The nanobody covers one side of an HMA (heavy-metal-associated) domain-containing protein from Cyanophyceae, a surface formed by a helix, the edge of a neighbouring strand and the adjoining loops. The structures are predictions, and every effect on binding is a computed judgement of a modelled interface, not a measurement.

Target: MVTMTLQLKVPKMACSACVNTIAKAVQSIDPAANVEADPKTKLVKIQTVKPESAIREAIADAGYPAA

Starting nanobody: QVQLVESGGGPVEAGGSLRLSCAASGRTSGIYAMAWFRQAPGKEREFLSVLRWKDGSTSIADSVKGRFTMSRDPAKITVYLQMNGLKPEDTAVYYCAAAIAFIKGLPPDEEAYADWGQGTQVTVSS

Co-folded model of the target and the binder:
Amino acid sequence: MVTMTLQLKVPKMACSACVNTIAKAVQSIDPAANVEADPKTKLVKIQTVKPESAIREAIADAGYPAA
Amino acid sequence: QVQLVESGGGPVEAGGSLRLSCAASGRTSGIYAMAWFRQAPGKEREFLSVLRWKDGSTSIADSVKGRFTMSRDPAKITVYLQMNGLKPEDTAVYYCAAAIAFIKGLPPDEEAYADWGQGTQVTVSS
């Protein structure tokens, strides 16, 4: 029930298709996660009940490792 | 993911009205917004309207403003497109789409939507 807000920099995120891939990866481990992304700044905000390490792993496995 | 099923299409006479429905199922808790698009034969897919799920606010493309209205059923993950004053040029396949993330600074193009329905045909006769 405790949600966290993660802010991750994802250098390879350039467009809406990249964002959708990242969001799908996050939501595969936390279906209720909220994802907000800014392709200009490469910043992704994720509200999730899952640990940051799990979120980073999911995003990296999708091809978009966070810095 | 999210499964989207459109319904309510069909033949209609010019000047008539139709109400399209799009029911969402599956992982719906992550839906940020739902939108309607259409594609006429030989043309690119056209954005029509979007509804932001958080507050129910809508935006309508200028080309159909005043004739089309988007709404939702908050008890079910379902959105509607009310189409009035239909013209033969409204003949198209109408698609429902869902966004699963907020994407800052991008226009309401089709790349912003992660999940799409199969479409429902609307045919407006003269």
């Amino acid at each position: 029930m405790v949600t966290m807000t993660l802010q991750l920099k994802v250098p390879k995120m350039a467009c809406s298709a990249c964002v959708n891939t990242i969001a799908k990866a996050v939501q595969s481990i936390d279906p209720a996660a909220n994802v907000e992304a800014d392709p200009k700044t490469k910043l992704v905000k994720i509200q999730t009940v899952k640990p940051e390490s799990a979120i980073r792993e999911a995003i990296a496995d999708a091809g978009y490792p966070a810095a | 993911q999210v499964q989207l099923v459109e319904s309510g299409g069909g033949p209609v006479e010019a000047g008539g009205s139709l109400r399209l429905s799009c029911a969402a199922s599956g992982r719906t808790s992550g839906i940020y917004a739902m939108a309607w698009f259409r594609q006429a034969p030989g043309k690119e897919r056209e954005f029509l309207s979007v509804l932001r799920w958080k507050d129910g606010s809508t935006s309508i493309a200028d080309s159909v403003k005043g004739r089309f209205t988007m709404s939702r059923d908050p008890a079910k993950i379902t959105v509607y497109l009310q189409m009035n004053g239909l013209k033969p040029e409204d003949t198209a396949v109408y698609y429902c789409a869902a966004a699963i993330a907020f994407i800052k600074g991008l226009p309401p193009d089709e790349e912003a939507y992660a999940d799409w329905g199969q479409g429902t045909q609307v045919t407006v006769s003269s």

Residues are numbered sequentially along each chain, not by an antibody scheme. All replacements are in the nanobody, and each round is compared with the parent sequence, the best design so far.

The first round changes arginine 27 to serine in CDR1 and isoleucine 103 to threonine in CDR3. Arg27 only grazes target Gln27 and Pro31, whereas Ile103 packs against target Ser16, Val19 and Pro39. Predicted affinity is lower, and the variant cannot be placed with confidence. A smaller, polar threonine probably covers the nonpolar valine and proline poorly.

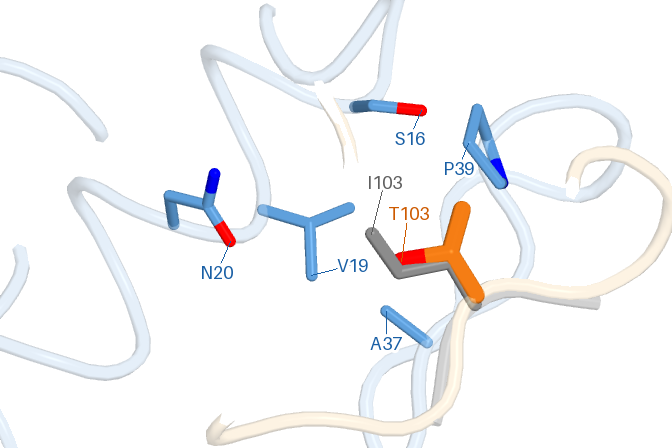
Isoleucine 103 to threonine near target Ser16, Val19 and Pro39, with the old side chain gray, the new one orange and target residues blue. Here and below, any dashes link polar atoms that lie close in one sampled model; the text follows the consensus of the predictions, so the two can differ.

Round 2 changes phenylalanine 102 to alanine and lysine 104 to histidine, both in CDR3. Their backbones hydrogen-bond to the target strand, Phe102 at Val35 and Ala37 and Lys104 at Ala37. Phe102 also rests on target Glu36, and Lys104 forms a salt bridge with target Asp38. Predicted affinity is much higher, and this variant becomes the parent sequence. Ala102 keeps the ring's contacts, His104 trades the salt bridge for a hydrogen bond to Glu36, and nanobody Leu106 gains target Cys15 and Pro39. Less bulk may let the loop settle along the strand, although neither replacement is tested alone.

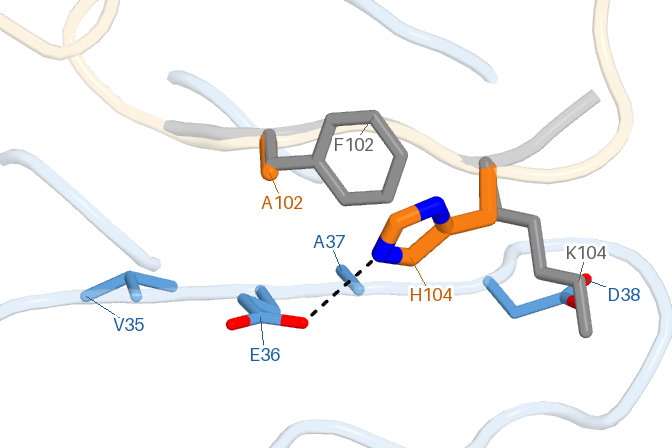
Phenylalanine 102 to alanine and lysine 104 to histidine beside target Val35 to Asp38.

Round 3 changes serine 29 to proline in CDR1 and alanine 114 to leucine in CDR3. Ser29 hydrogen-bonds to the backbone of target Pro31 and touches Ala32, while Ala114 lies against target Asn20. Predicted affinity is far lower, with no reliable pose. Proline cannot donate a hydrogen bond, and leucine may crowd the helix.

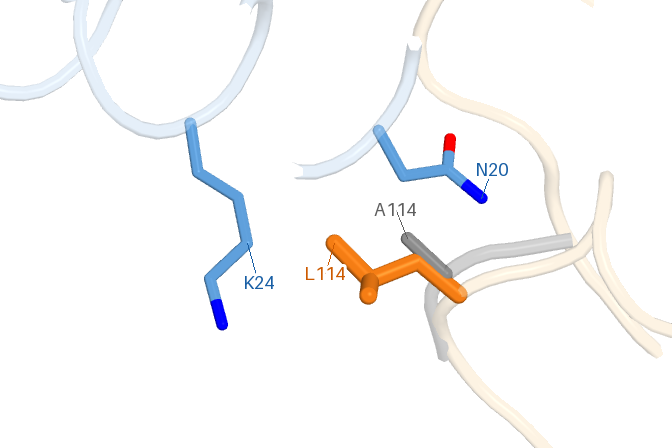
Alanine 114 to leucine near target Asn20 and Lys24.

In round 4, alanine 112 to arginine accompanies alanine 114 to valine. Ala112 in CDR3 brushes target Ser16 and Asn20, and Ala114 packs against Asn20. The pair gives higher predicted affinity and is carried forward. Arg112 remains peripheral, but Val114 also reaches target Lys24, suggesting that a compact branched side chain fills space along the helix. In CDR1, the Gly30 backbone gains a hydrogen bond to target Gln27 as nanobody Arg27 loses one.

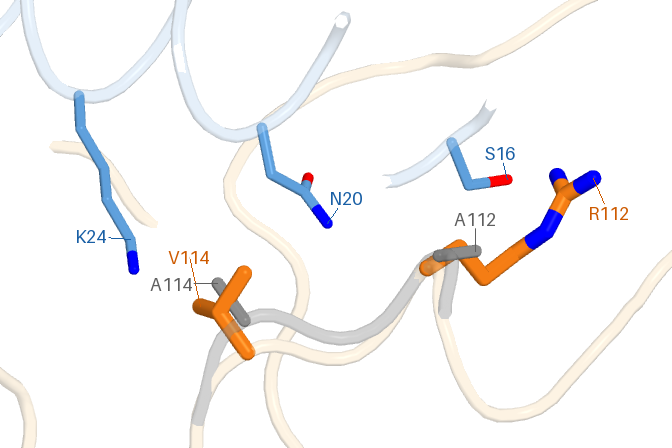
Alanine 112 to arginine and alanine 114 to valine near target Ser16, Asn20 and Lys24.

Round 5 changes glycine 56 to aspartate in CDR2 and glutamate 111 to serine in CDR3. Gly56 has no lasting target contact, and Glu111 bonds to target Asn20 through its backbone. Predicted affinity is essentially unchanged, so the parent sequence stays. Asp56 remains out of contact and Ser111 keeps the backbone bond, which probably explains the tolerance. Nanobody His104 gains packing on target Glu36, while nanobody Asp109 loses its hydrogen bond to target Ser16.

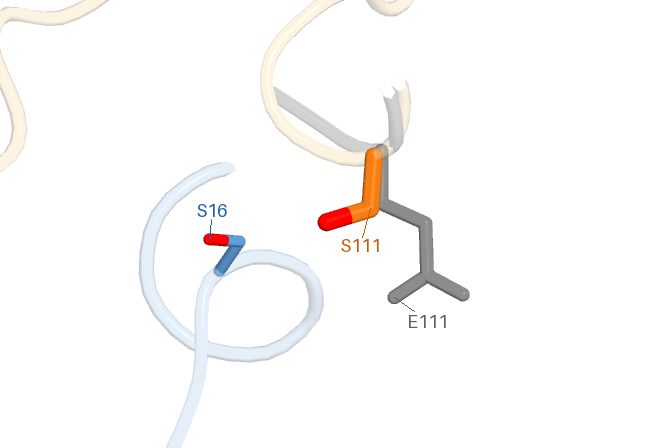
Glutamate 111 to serine near target Ser16.

Round 6 changes arginine 27 to asparagine and glycine 30 to glutamate. Arg27 skims target Gln27, while the Gly30 backbone bonds to target Gln27 and Pro31. The result is much lower predicted affinity. Asn27 makes no stable contact, Glu30 merely leans on Gln27, and nanobody Ser29 leaves target Ala32. A side chain at 30 may prevent the close approach that glycine allows.

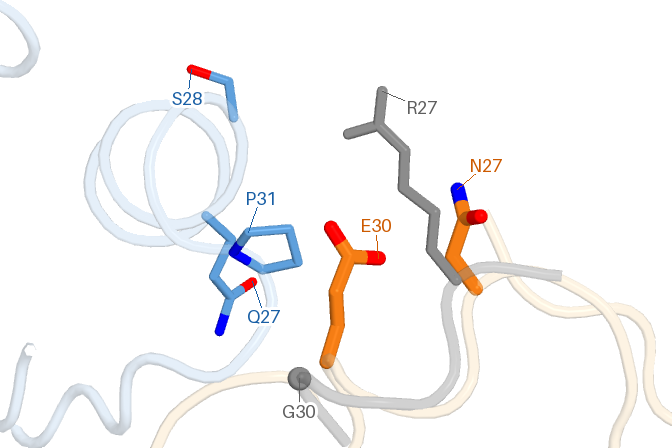
Arginine 27 to asparagine and glycine 30 to glutamate near target Gln27, Ser28 and Pro31.

Round 7 pairs glycine 105 to glutamine with valine 114 to asparagine, both in CDR3. Gly105 lightly touches target Asp38 and Lys40, and Val114 packs against target Asn20 and Lys24. Predicted affinity is markedly lower, and the pose is uncertain. Asparagine may suit the hydrocarbon stem of Lys24 poorly, or the loop may need glycine's flexibility.

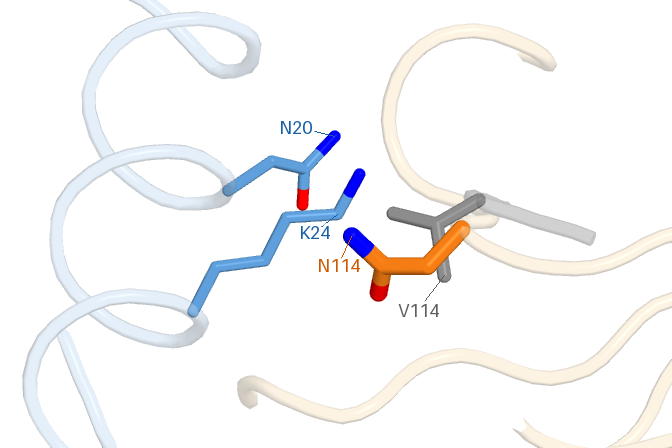
Valine 114 to asparagine near target Asn20 and Lys24.

Round 8 changes isoleucine 103 to threonine and histidine 104 to arginine. Ile103 covers target Ser16, Val19 and Pro39, and His104 contacts target Glu36, Ala37 and Asp38. Predicted affinity is far lower, and no dependable pose emerges. A positive charge beside the acidic residues apparently does not offset the reduced nonpolar surface.

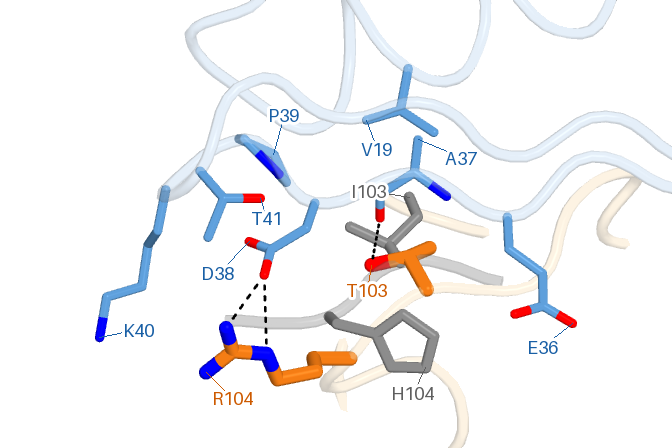
Isoleucine 103 to threonine and histidine 104 to arginine near target Val19, Glu36, Asp38 and Pro39.

In round 9 the replacements are glycine 30 to tyrosine and leucine 106 to aspartate. Gly30 bonds to target Gln27 and Pro31, and Leu106 in CDR3 rests on target Cys15 and Pro39. This variant has much lower predicted affinity. Tyr30 packs against its partners without the hydrogen bonds, Ser29 loses its contacts, and Asp106 disengages. Bulk probably displaces CDR1, while a carboxylate is ill suited to a nonpolar patch.

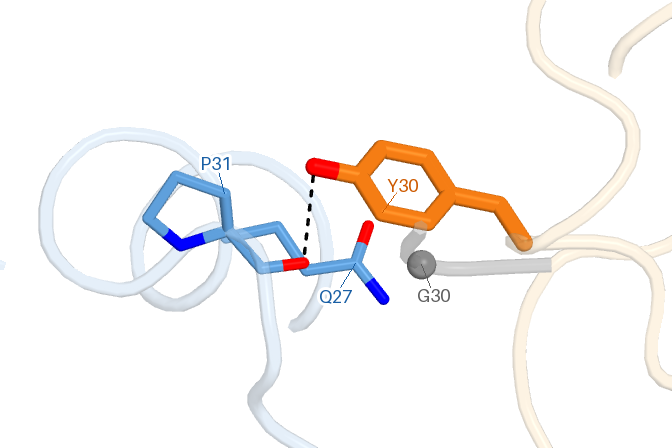
Glycine 30 to tyrosine near target Gln27 and Pro31.

Round 10 combines isoleucine 103 to threonine with histidine 104 to lysine. Ile103 bridges target Ser16, Val19 and Pro39, and His104 hydrogen-bonds to target Glu36. Predicted affinity is substantially lower. Thr103 retains only Pro39, Lys104 lacks the Glu36 bond, and Asp109 loses target Ser16. The loop seems to keep the strand but loosen from the helix.

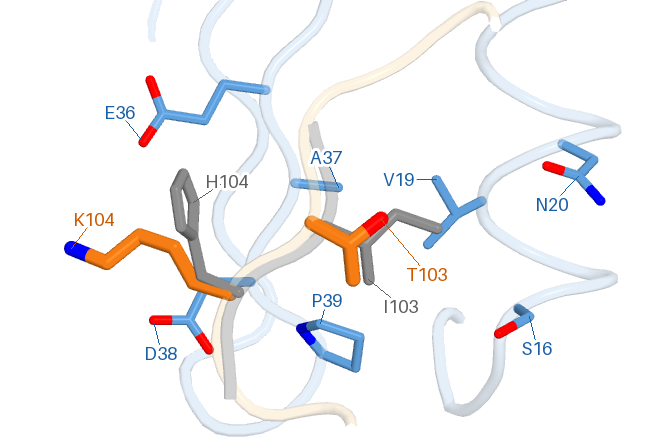
Isoleucine 103 to threonine and histidine 104 to lysine near target Ser16, Val19, Glu36 and Pro39.

Round 11 changes isoleucine 100 to tyrosine and alanine 102 to tyrosine. Ile100 in CDR3 packs against target Ala23 and Lys24 and bonds to Gln27 through its backbone, while Ala102 pairs with the target strand. Far lower predicted affinity follows, without a trustworthy pose. Two rings may be too bulky for this closely fitted segment.

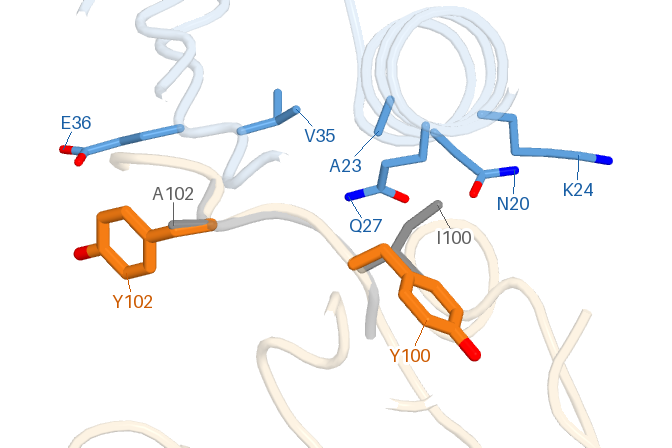
Isoleucine 100 to tyrosine and alanine 102 to tyrosine near target Ala23, Lys24, Val35 and Glu36.

Round 12 reverts histidine 104 to lysine and arginine 112 to alanine. His104 bonds to target Glu36 and Ala37, and Arg112 only grazes target Ser16 and Asn20. Predicted affinity is lower. Lys104 forms a salt bridge with Glu36 and Ala112 stays peripheral, so the contacts do not explain the decline.

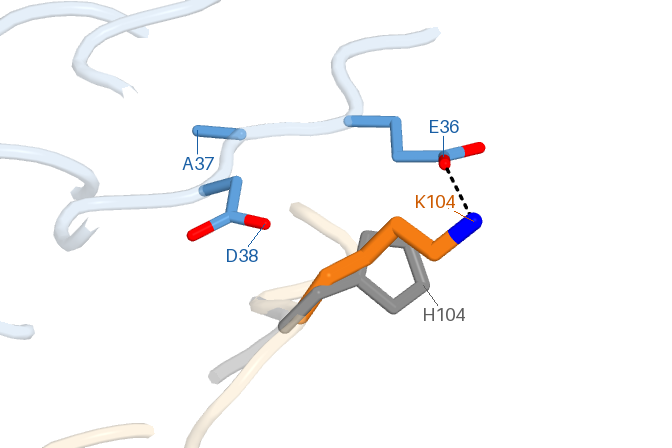
Histidine 104 to lysine beside target Glu36, Ala37 and Asp38.

Round 13 changes isoleucine 100 to threonine and leucine 106 to tyrosine. Ile100 lies on target Ala23 and Lys24, and Leu106 on target Cys15 and Pro39. Predicted affinity is much lower, and placement is unreliable. Threonine offers less hydrocarbon, and tyrosine may not fit where leucine does.

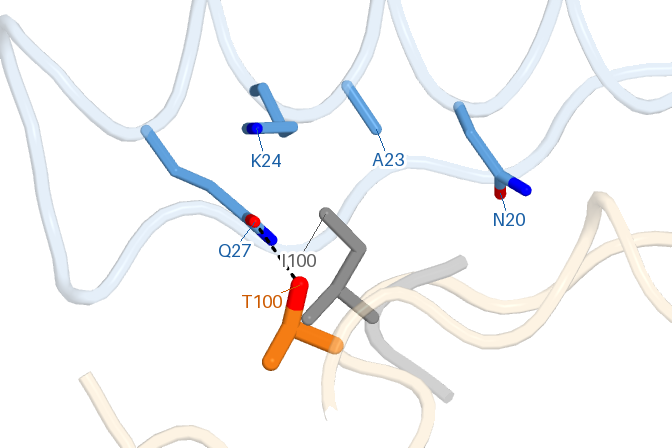
Isoleucine 100 to threonine near target Ala23, Lys24 and Gln27.

In round 14, isoleucine 100 to phenylalanine joins arginine 112 to aspartate. Ile100 packs against the target helix, which Arg112 hardly reaches. Predicted affinity is far lower, with the pose unresolved. Hydrophobicity alone may be insufficient at 100, although the charge reversal could also contribute.

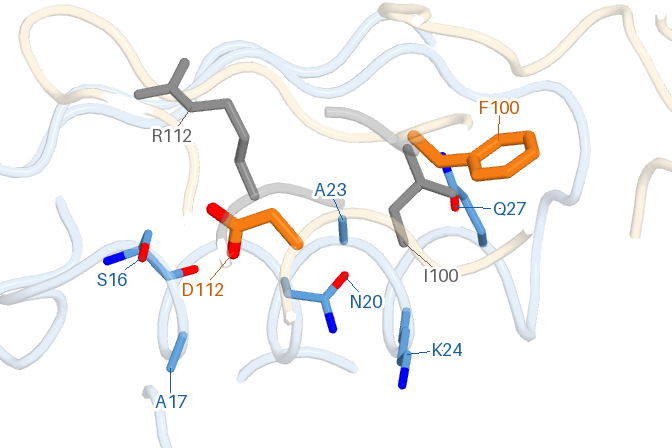
Isoleucine 100 to phenylalanine and arginine 112 to aspartate near target Ser16, Asn20, Ala23 and Lys24.

Round 15 changes serine 29 to asparagine and isoleucine 103 to proline. Ser29 contacts target Pro31 and Ala32, and Ile103 target Ser16, Val19 and Pro39. The variant has greatly lower predicted affinity and no convincing pose. Proline probably distorts the segment that pairs with the strand.

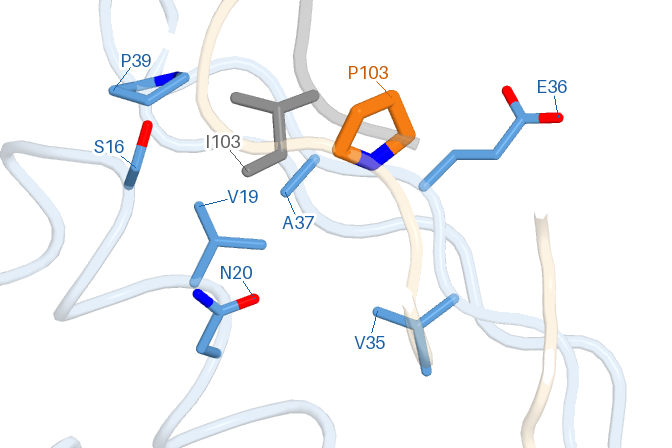
Isoleucine 103 to proline, laid onto the parent sequence's pose, near target Ser16, Val19 and Pro39.

Round 16 changes alanine 101 to isoleucine and arginine 112 to tyrosine. Ala101 in CDR3 packs against target Val35, while Arg112 skirts target Ser16 and Asn20. Predicted affinity is much lower, and the complex is not confidently modelled. The space beside Val35 may admit little more than a methyl group.

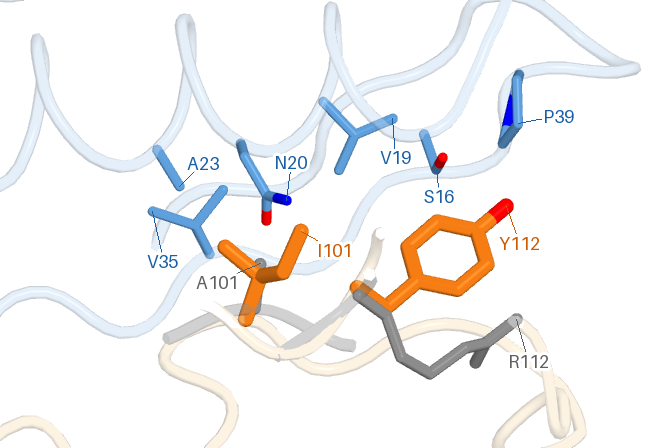
Alanine 101 to isoleucine and arginine 112 to tyrosine near target Ser16, Asn20, Ala23 and Val35.

Round 17 changes isoleucine 100 to leucine and histidine 104 to lysine. Ile100 covers target Ala23 and Lys24, and His104 bonds to target Glu36. Predicted affinity is far lower. Leu100 loses Ala23, Lys104 loses Glu36, and nanobody Leu106 and Asp109 lose their contacts. Isoleucine's branching may matter, but the lysine confounds that reading.

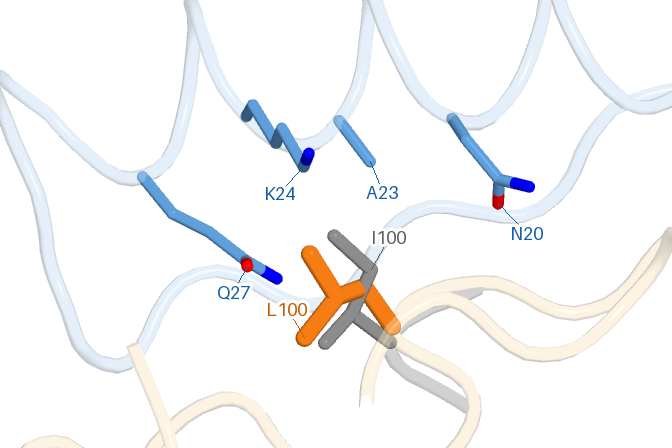
Isoleucine 100 to leucine near target Ala23, Lys24 and Gln27.

Round 18 couples histidine 104 to lysine with arginine 112 to asparagine. His104 engages target Glu36 to Asp38, and Arg112 brushes target Ser16 and Asn20. Much lower predicted affinity results. Asn112 gains a hydrogen bond to Ser16, but the Glu36 bond and the contacts of Leu106 and Asp109 disappear, suggesting a shifted loop.

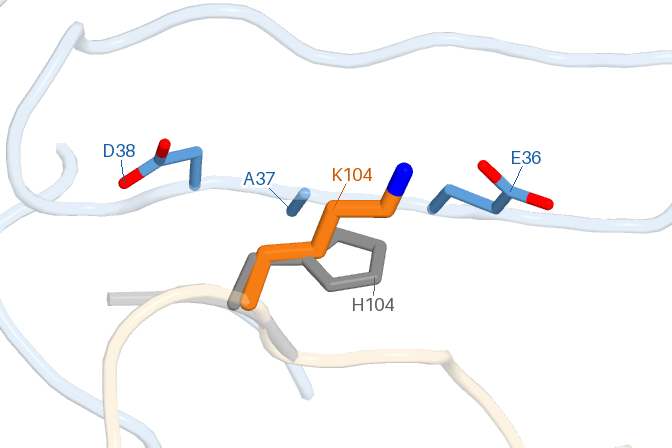
Histidine 104 to lysine near target Glu36, Ala37 and Asp38.

Round 19 changes alanine 102 to tryptophan and histidine 104 to lysine, at two positions paired with the target strand from Val35 to Asp38. Predicted affinity is far lower. The backbone bonds persist, and nanobody Tyr32 bonds to target Glu36 while Lys104 does not. The contacts explain little, but the outcome agrees with round 2, which removes an aromatic and a lysine from these positions.

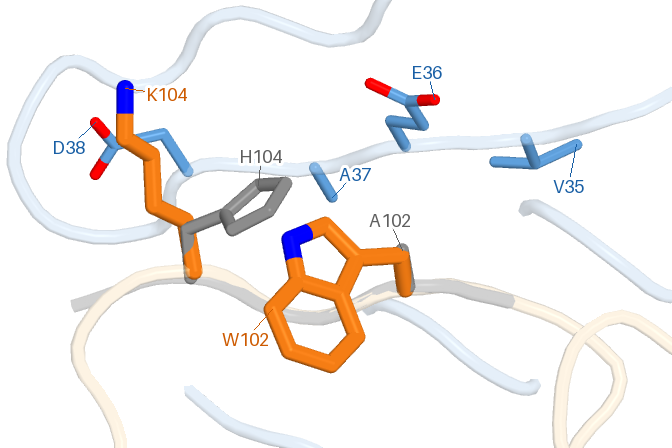
Alanine 102 to tryptophan and histidine 104 to lysine beside target Val35 to Asp38.

The best design is that of round 4, carrying Ala102, His104, Arg112 and Val114. Its interface is confidently modelled, and its predicted affinity is much higher than that of the starting nanobody.

Final nanobody: QVQLVESGGGPVEAGGSLRLSCAASGRTSGIYAMAWFRQAPGKEREFLSVLRWKDGSTSIADSVKGRFTMSRDPAKITVYLQMNGLKPEDTAVYYCAAAIAAIHGLPPDEERYVDWGQGTQVTVSS

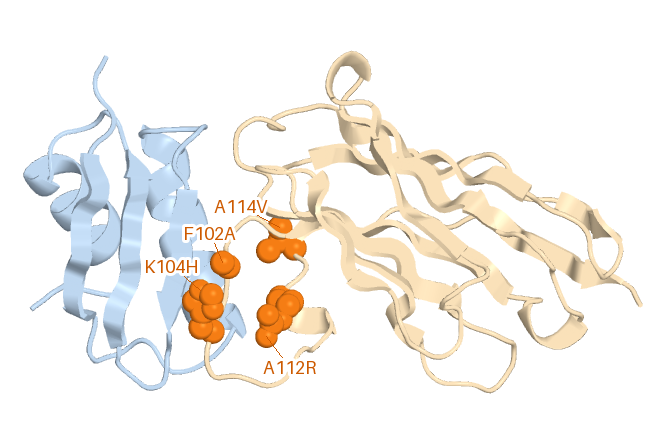
The final complex, with the target pale blue, the nanobody pale orange and side chains that differ from the start as orange spheres.

Because replacements come in pairs, preferences at single positions remain inferences. The predictions favor a CDR3 whose backbone pairs with target Val35 and Ala37, with small alanines at 101 and 102 and histidine at 104 beside target Glu36 and Asp38. They favor aliphatic side chains around that segment: Ile100 on target Ala23 and Lys24, Ile103 on Val19 and Pro39, Leu106 on Cys15 and Pro39, and Val114 on Asn20 and Lys24. In CDR1, small Ser29 and Gly30 provide hydrogen bonds to target Pro31 and Gln27. Positions 56 and 111 appear tolerant. The predictions disfavor aromatics at 100 and 102, polar residues at the aliphatic positions, proline at 29 or 103, bulk at 30, and lysine or arginine at 104 despite the acidic residues nearby.